Substitutions in a nanobody directed at a DUF7662 domain

The target is a DUF7662 domain-containing protein from Eubacteriales; the chain used here may be just one domain of it. The site is a largely helical face, with hydrophobic side chains among charged ones, bordered by a strand and loops.

Target sequence: MGMPKGDKYIGLTRFLEKSNEDKLTLSFAQIESLIGDSLPLSAKVHRAFWSNTKTHSVAYGWMNANYRTIDVDLGNELITFKKS

Starting nanobody: QVKLEESGGGSVQAGGSLRLSCAASGHISSVALMGWFRQVPGKEREGVARIILGDDYIWYADSVRDRFTISQDNAKNTVYLQMNSLKLEDTAIYYCTLVQLGGPGAVLGSQVWGQGTQVTVSS

Computed backbone of the complex, before any changes:
Amino acid sequence: MGMPKGDKYIGLTRFLEKSNEDKLTLSFAQIESLIGDSLPLSAKVHRAFWSNTKTHSVAYGWMNANYRTIDVDLGNELITFKKS
Amino acid sequence: QVKLEESGGGSVQAGGSLRLSCAASGHISSVALMGWFRQVPGKEREGVARIILGDDYIWYADSVRDRFTISQDNAKNTVYLQMNSLKLEDTAIYYCTLVQLGGPGAVLGSQVWGQGTQVTVSS
């Protein structure tokens, strides 16, 4: 039925884990491609969607890779991640 | 600078098979994901299958999980999508994409798409 929590987002997790960068920036479209699905409207209009809590399942993607969001640019549709 | 060359699309009767190829040329970083998305006109593009190059991560959409197989030829930076037991609802334009970091020391992700290949399944 549904996937285990965070399983859908493993592509984002693995991509970040293999990164050699302390910080990196991905667009919404790139994140959608890594997760294989559209981001919900709330991701595109609310900064809180990108908070470093697991209130939204996509957060498992970056937090399980030991990254956190440090910049949310809704206007340019960019998220900057920093290694924890 | 990275280009994707797709091939293998076409028309097939329901129950048939097709194999799609996507070859990446240019600089491919050590961190790269390649995958297939599909789009029916008037609908959003949806993920079909994806793989991280040189890694054991593979993901499939539930609608294709037991019918499609993604694989890679790591030496050629090429991914394949074997599509078996095709159904009418698999009719779509299939797009290959590559997501990577922009090279050594780059902090910005990059993404390219293929031009798409039509898959048409008829009864």
């Amino acid at each position: 039925m549904g996937m285990p929590k965070g399983d859908k987002y493993i592509g984002l997790t693995r991509f970040l884990e293999k990164s050699n960068e302390d910080k990196l920036t991905l667009s919404f479209a790139q994140i959608e491609s890594l997760i294989g699905d559209s981001l919900p409207l709330s991701a595109k209009v609310h900064r809180a969607f990108w908070s470093n809590t697991k209130t939204h399942s996509v957060a498992y993607g970056w937090m399980n890779a030991n990254y956190r969001t440090i910049d949310v640019d809704l206007g340019n549709e960019l998220i900057t991640f920093k290694k924890s | 600078q990275v280009k994707l060359e797709e091939s293998g699309g076409g028309s097939v009767q329901a129950g048939g098979s097709l194999r799609l190829s996507c070859a990446a040329s240019g600089h491919i970083s050590s961190v790269a994901l390649m995958g297939w998305f599909r789009q029916v006109p008037g609908k959003e593009r949806e993920g079909v299958a994806r793989i991280i190059l040189g890694d054991d991560y593979i993901w499939y959409a539930d609608s294709v999980r037991d019918r499609f197989t993604i694989s890679q030829d790591n030496a050629k930076n090429t991914v394949y999508l074997q599509m078996n037991s095709l159904k009418l609802e698999d009719t779509a334009i299939y797009y290959c994409t590559l997501v990577q970091l922009g090279g050594p020391g780059a902090v910005l992700g990059s993404q390219v798409w293929g031009q798409g290949t039509q898959v048409t399944v008829s009864s």

Numbering runs sequentially along each chain, with no antibody scheme. All structures and binding effects here are computed, not observed. At the outset, binder CDR1 and CDR2 lie against the target helix carrying R14, F15 and K18, CDR3 runs along the strand at target T25, and the framework meets the loop around target G36. Each step modifies the working design, the best so far, and is compared with it.

1. Q100N shortens a CDR3 glutamine that only grazes target F15. Predicted affinity falls. Asparagine makes the same marginal contact, so the interface offers no explanation, and Q100 stays.

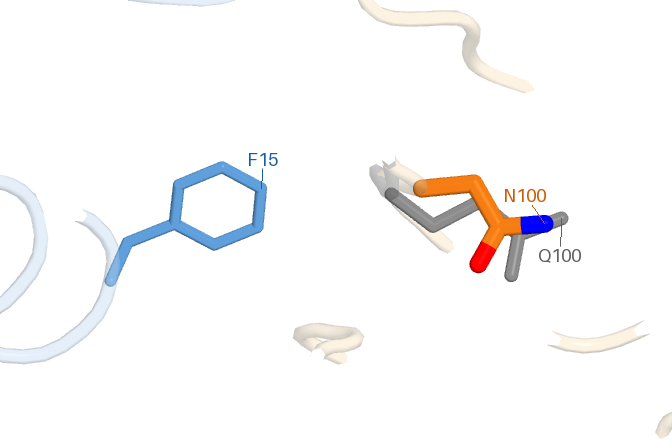
Q100N beside target F15, with the old side chain gray, the new one orange and target residues blue. In every panel, a dashed line is a polar contact in that particular model; some don't hold up in repeat predictions, and the text doesn't count them.

2. L33M replaces a CDR1 leucine that rests on target L34. Swapped into the working design, it boosts predicted binding and is kept. Methionine holds L34 and also reaches target S33; its longer, unbranched side chain probably fits this surface more closely.

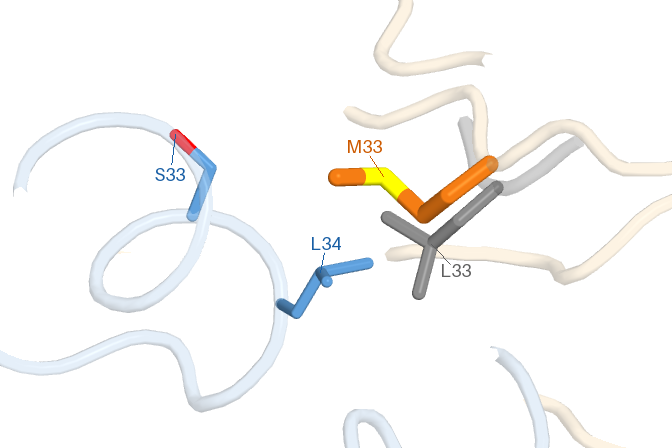
L33M with target S33 and L34.

3. L53T/L101H/S110D alters a CDR2 leucine brushing target K18, a CDR3 leucine lying on target F15, S19 and L24, and a CDR3 serine grazing target Q30. The variant is predicted to bind about as tightly as the working design, which stands. T53 has no steady contact, H101 adds target E21, and the D110 backbone hydrogen-bonds to Q30. Binder A106 gains a bond to target T25 while V107 and G109 lose theirs, so gains and losses may cancel.

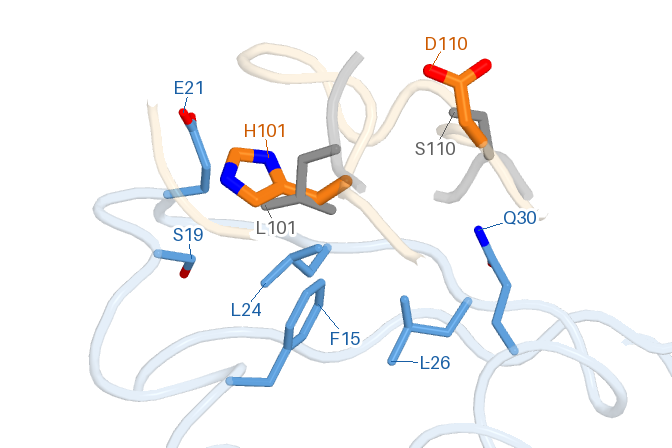
L101H and S110D with target F15, S19, E21, L24, L26 and Q30.

4. I52L moves the branch point of a CDR2 side chain that now sits against target F15. The result is probably a stronger binder, and it becomes the working design. Leucine spans target R14, F15 and K18, while binder M33 shifts from target S33 to G11 and binder Y57 bonds to the G11 backbone. Since the size is unchanged, shape is the likely advantage.

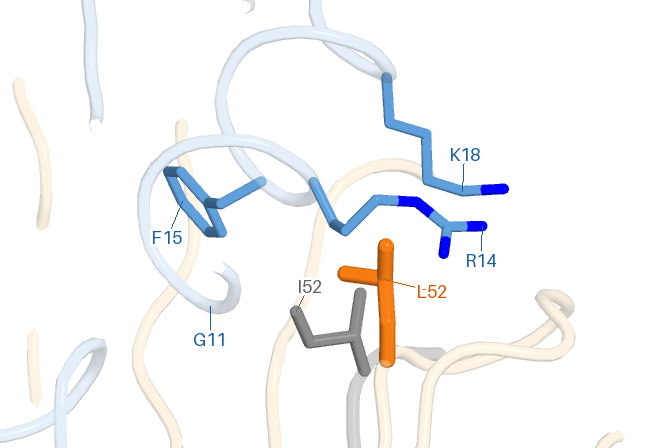
I52L with target G11, R14, F15 and K18.

5. Y57F/V107G removes the hydroxyl from a CDR2 tyrosine that covers target I10, G11 and R14 and bonds to the G11 backbone. It also strips a CDR3 valine that touches target E21 and L24 and pairs backbones with T25. Predicted affinity rises, and both are carried forward. F57 keeps the packing and G107 the backbone pairing, so the lost contacts appear dispensable. Glycine may let the loop settle more easily, but neither substitution is tested alone.

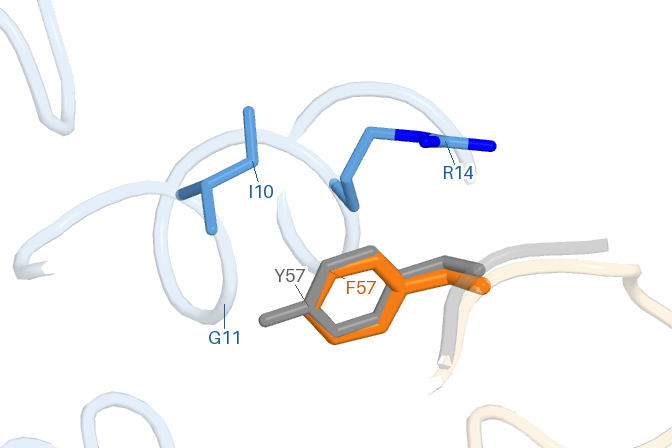
Y57F with target I10, G11 and R14.

6. F57L/L101D/G109A changes that phenylalanine on target I10, G11 and R14, the leucine on target F15 and L24, and a CDR3 glycine whose backbone bonds to target T25 and Q30. Together they improve modelled binding, and all are adopted. L57 retains I10 and R14, and A109 retains only Q30. D101 stays against F15 and hydrogen-bonds to target S19, a natural partner for a short carboxylate. In CDR2, R50 gains a bond to the target K8 backbone and W59 settles on target K8 and D37, though binder G47 loses its pairing with target G36. The benefit may lie partly in this reseating.

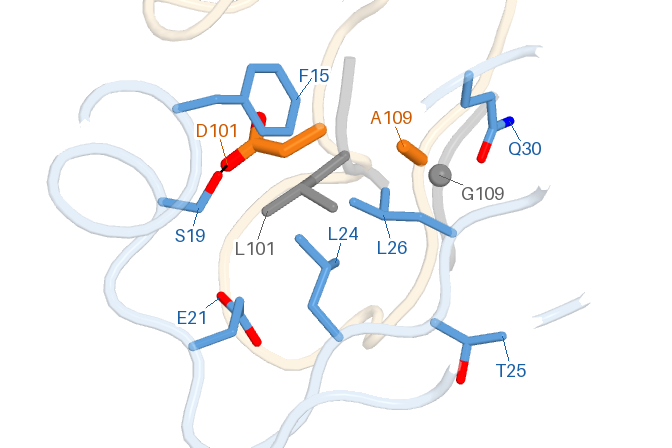
L101D and G109A with target F15, S19, E21, L24, T25, L26 and Q30.

7. D101E/A109T/Q111E lengthens the aspartate at target F15 and S19, enlarges the alanine bonded to target Q30, and charges a CDR3 glutamine that lies on Q30 and bonds to target S33. The variant is predicted to bind far less tightly. E101 still bonds to S19 but leaves F15 and approaches target E21, where like charges plausibly repel. T109 adds packing on target F15, L24 and L26, E111 keeps only S33, and the CDR2 contacts with target K8 and D37 disappear.

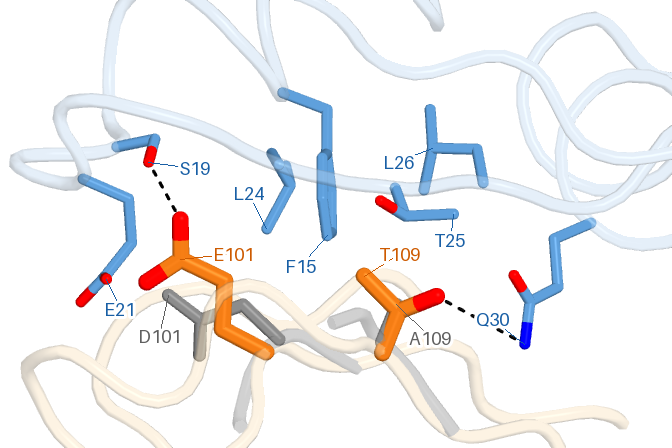
A109T and D101E with target F15, S19, E21, L24, T25, L26 and Q30.

8. G105Y puts a ring on a CDR3 glycine whose backbone bonds to target E21. This is probably a weaker binder. The tyrosine finds no steady partner, the E21 bond goes, and binder R50 releases target K8. The turn may need a conformation that glycine adopts most easily.

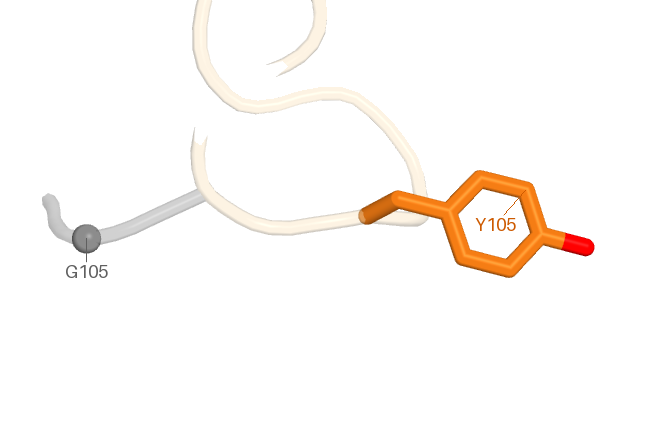
G105Y, with the old binder laid onto the new pose and no target residue close enough to draw.

9. P104R/G107V replaces a CDR3 proline at the edge of target E21 and restores valine where glycine pairs with target T25. Predicted affinity drops steeply. Arginine forms no salt bridge with E21. V107 keeps the pairing, but binder G105 loses E21, and R50 and W59 leave target K8. Losing both proline's constraint and glycine's freedom may reshape the loop.

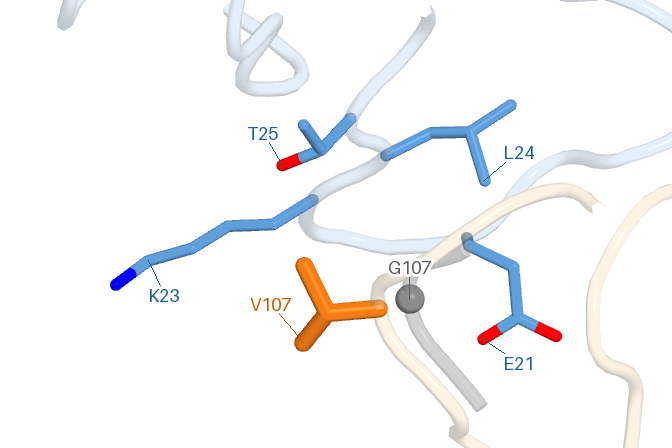
G107V with target E21, K23, L24 and T25.

10. M33F/D101V/S110N changes the methionine on target G11 and L34, the aspartate at target F15 and S19, and the serine grazing target Q30. The combination severely impairs predicted binding. F33 adds F15, V101 packs but loses the S19 bond, and N110 stays peripheral. Binder R50 and W59 give up their contacts with target K8, and W59 with D37, perhaps because a rigid ring at 33 displaces neighbouring CDR2.

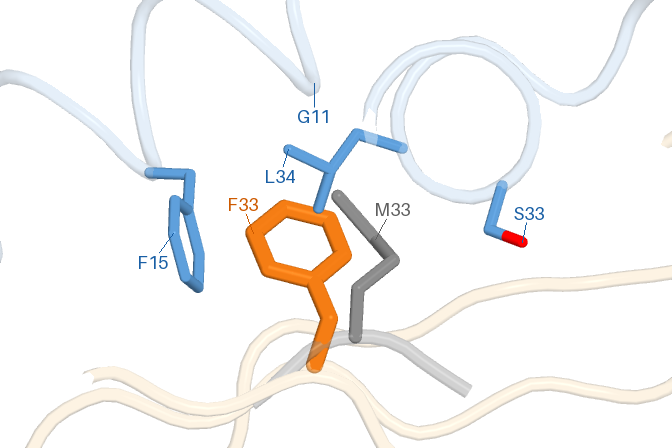
M33F with target G11, F15, S33 and L34.

11. D101W/L108W introduces tryptophans for the aspartate at target F15 and S19 and a CDR3 leucine resting on target T25. The variant is expected to bind about as tightly, and is not adopted. W101 covers F15, S19 and target E21 and bonds to E21, while W108 only skims target L24 and T25. Binder D55 gains a salt bridge to target K18. Position 101 apparently has room for bulk, and new contacts may offset the lost S19 bond.

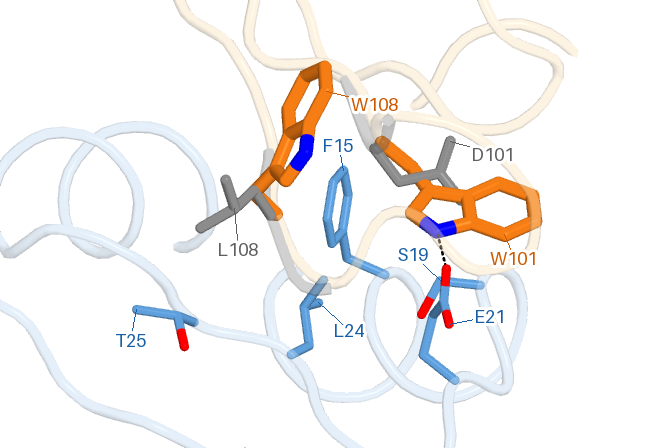
D101W and L108W with target F15, S19, E21, L24 and T25.

12. S110R puts a long, basic side chain on the serine grazing target Q30. Binding is probably no different, and serine stays. Arginine is just as peripheral, suggesting that it points toward solvent. Binder A109 gains target F15 as L108 leaves target T25.

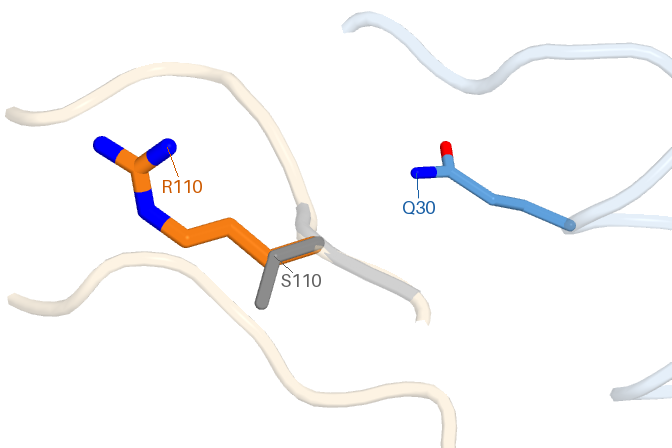
S110R with target Q30.

13. R50K exchanges a CDR2 arginine that bonds to the backbones of target K8 and L34 and lies against G36. Predicted affinity suffers a large loss. Lysine merely touches L34, and binder W59 loses target D37. With charge conserved, the likely cause is geometry: the broad guanidinium can bridge separated backbone carbonyls that a lone amino group fails to engage.

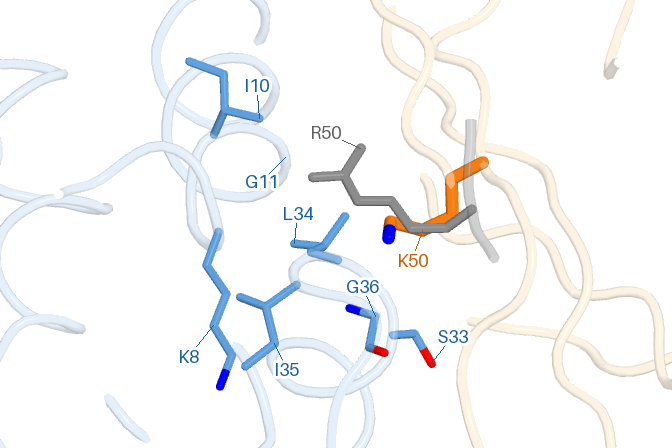
R50K with target K8, I10, G11, S33, L34, I35 and G36.

14. P104A/G107S replaces the proline near target E21 and the glycine paired with target T25. These changes weaken modelled binding. The A104 backbone bonds to E21 and S107 adds target K23 while keeping T25, yet binder R50 and W59 leave target K8. As in step 9, altered loop geometry is plausible, but the two positions cannot be separated.

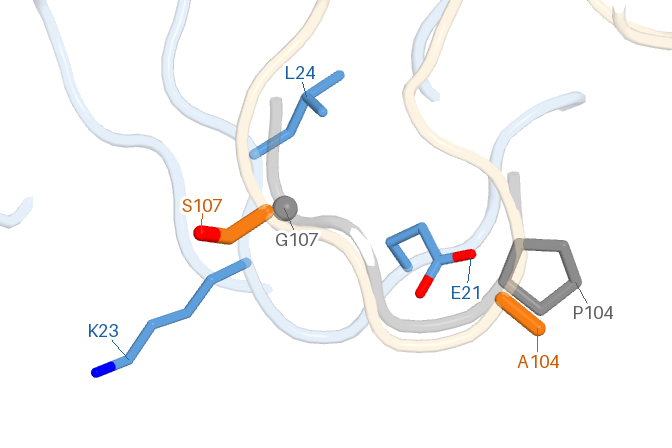
G107S and P104A with target E21, K23 and L24.

15. M33F/G107D/A109V enlarges the methionine on target G11 and L34 and the small residues whose backbones bond to target T25 and Q30. The variant is predicted to bind far less tightly. It yields no reliable pose, so there are no contacts to interpret. Crowding is possible, as is repulsion between D107 and target E21.

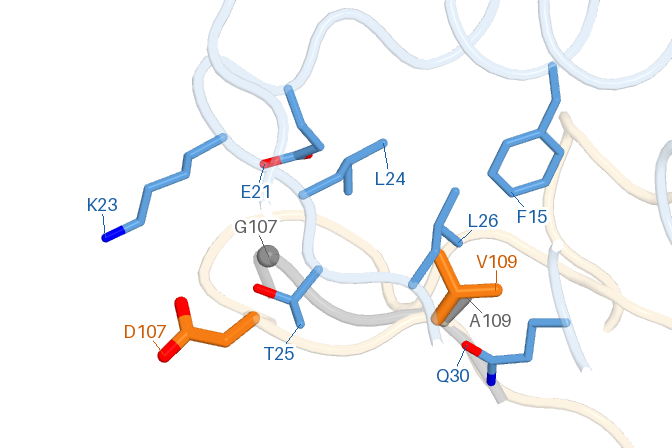
A109V and G107D with target F15, E21, K23, L24, T25, L26 and Q30.

16. L57F/A106S returns a ring to the leucine on target I10 and R14 and adds a hydroxyl to a CDR3 alanine brushing target E21. The result is probably no different a binder, and the working design stands. F57 regains target G11 and S106 remains marginal. The CDR2 contacts with target K8 and D37 go, but binder G47 pairs with target G36 again, R50 packs on L34 and L52 on K18. These may be comparable ways of seating the nanobody.

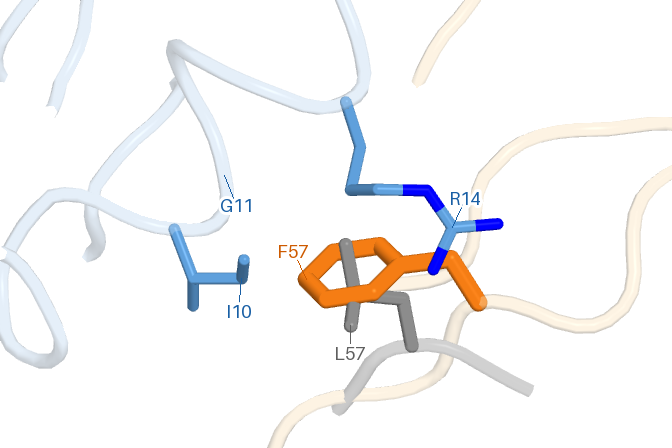
L57F with target I10, G11 and R14.

17. S30N/G103D alters a CDR1 serine just reaching target K18 and a CDR3 glycine just reaching target E21. Predicted affinity declines. Both remain marginal, while binder D101 loses target F15 and L108 loses T25. An acid near E21, or the loss of a flexible glycine, could disturb the loop.

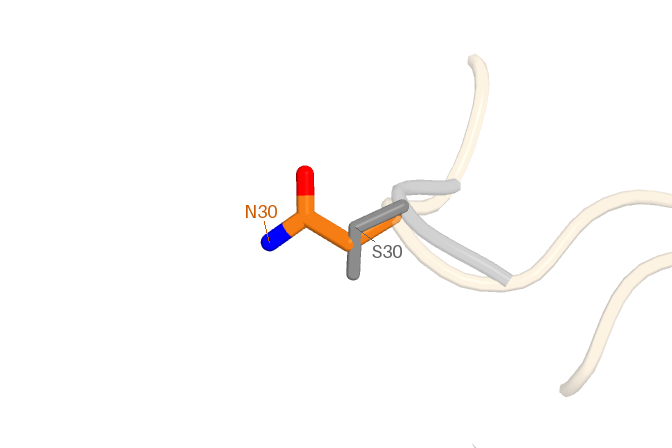
S30N, with no target residue close enough to draw.

18. D101V/Q111N replaces the aspartate at target F15 and S19 and shortens the glutamine at target Q30 and S33. The pair impairs predicted binding. N111 preserves its contacts, and V101 adds target E21 but loses the S19 bond. Binder R50 also loses its backbone bonds to target K8 and L34, which may matter as much as either local change.

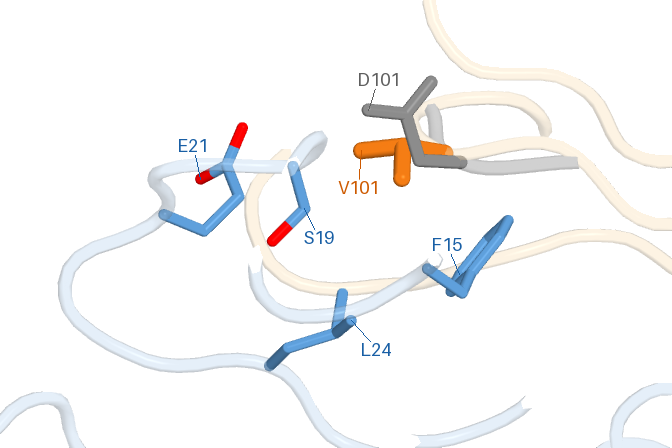
D101V with target F15, S19, E21 and L24.

The best design is the one from step 6, carrying L33M/I52L/Y57L/L101D/V107G/G109A. It is predicted to bind far better than the starting nanobody, with a confidently modelled interface.

Final sequence: QVKLEESGGGSVQAGGSLRLSCAASGHISSVAMMGWFRQVPGKEREGVARILLGDDLIWYADSVRDRFTISQDNAKNTVYLQMNSLKLEDTAIYYCTLVQDGGPGAGLASQVWGQGTQVTVSS

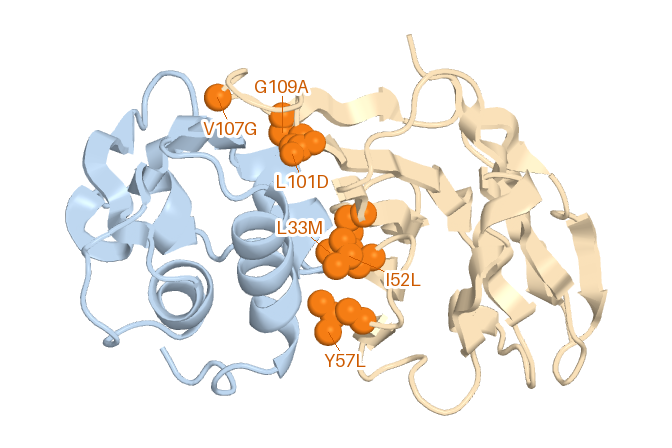
The whole final complex, with the target pale blue, the binder pale orange and side chains that differ from the start as orange spheres.

On the helical face, the predictions favor arginine at binder position 50 for bonding to the target backbone, methionine at 33 against target G11 and L34, leucine at 52, and leucine or phenylalanine at 57 over target I10 and R14. Binder V31 and V99 cover target F15, D55 forms a salt bridge with R14, and W59 lies on K8, G36 and D37, though these positions are never varied.

Along the strand and its adjoining loop, the predictions favor CDR3 backbone bonds from small residues: G105 to target E21, G107 to T25 and A109 to Q30. Binder Q100 and P104 are best left alone, as is Q111, which bonds to target S33. Position 101 appears well served by aspartate bonding to target S19, though tryptophan is tolerated alongside L108W, and 110 seems permissive.

The clearest things to avoid are lysine at 50 and tyrosine at 105. Phenylalanine at 33, branched residues at 109, and acids reaching toward target E21 are also suspect, although they are tested only in combinations. Added contact does not by itself improve predicted binding; the models generally favor keeping R50 anchored and the CDR3 backbone in place.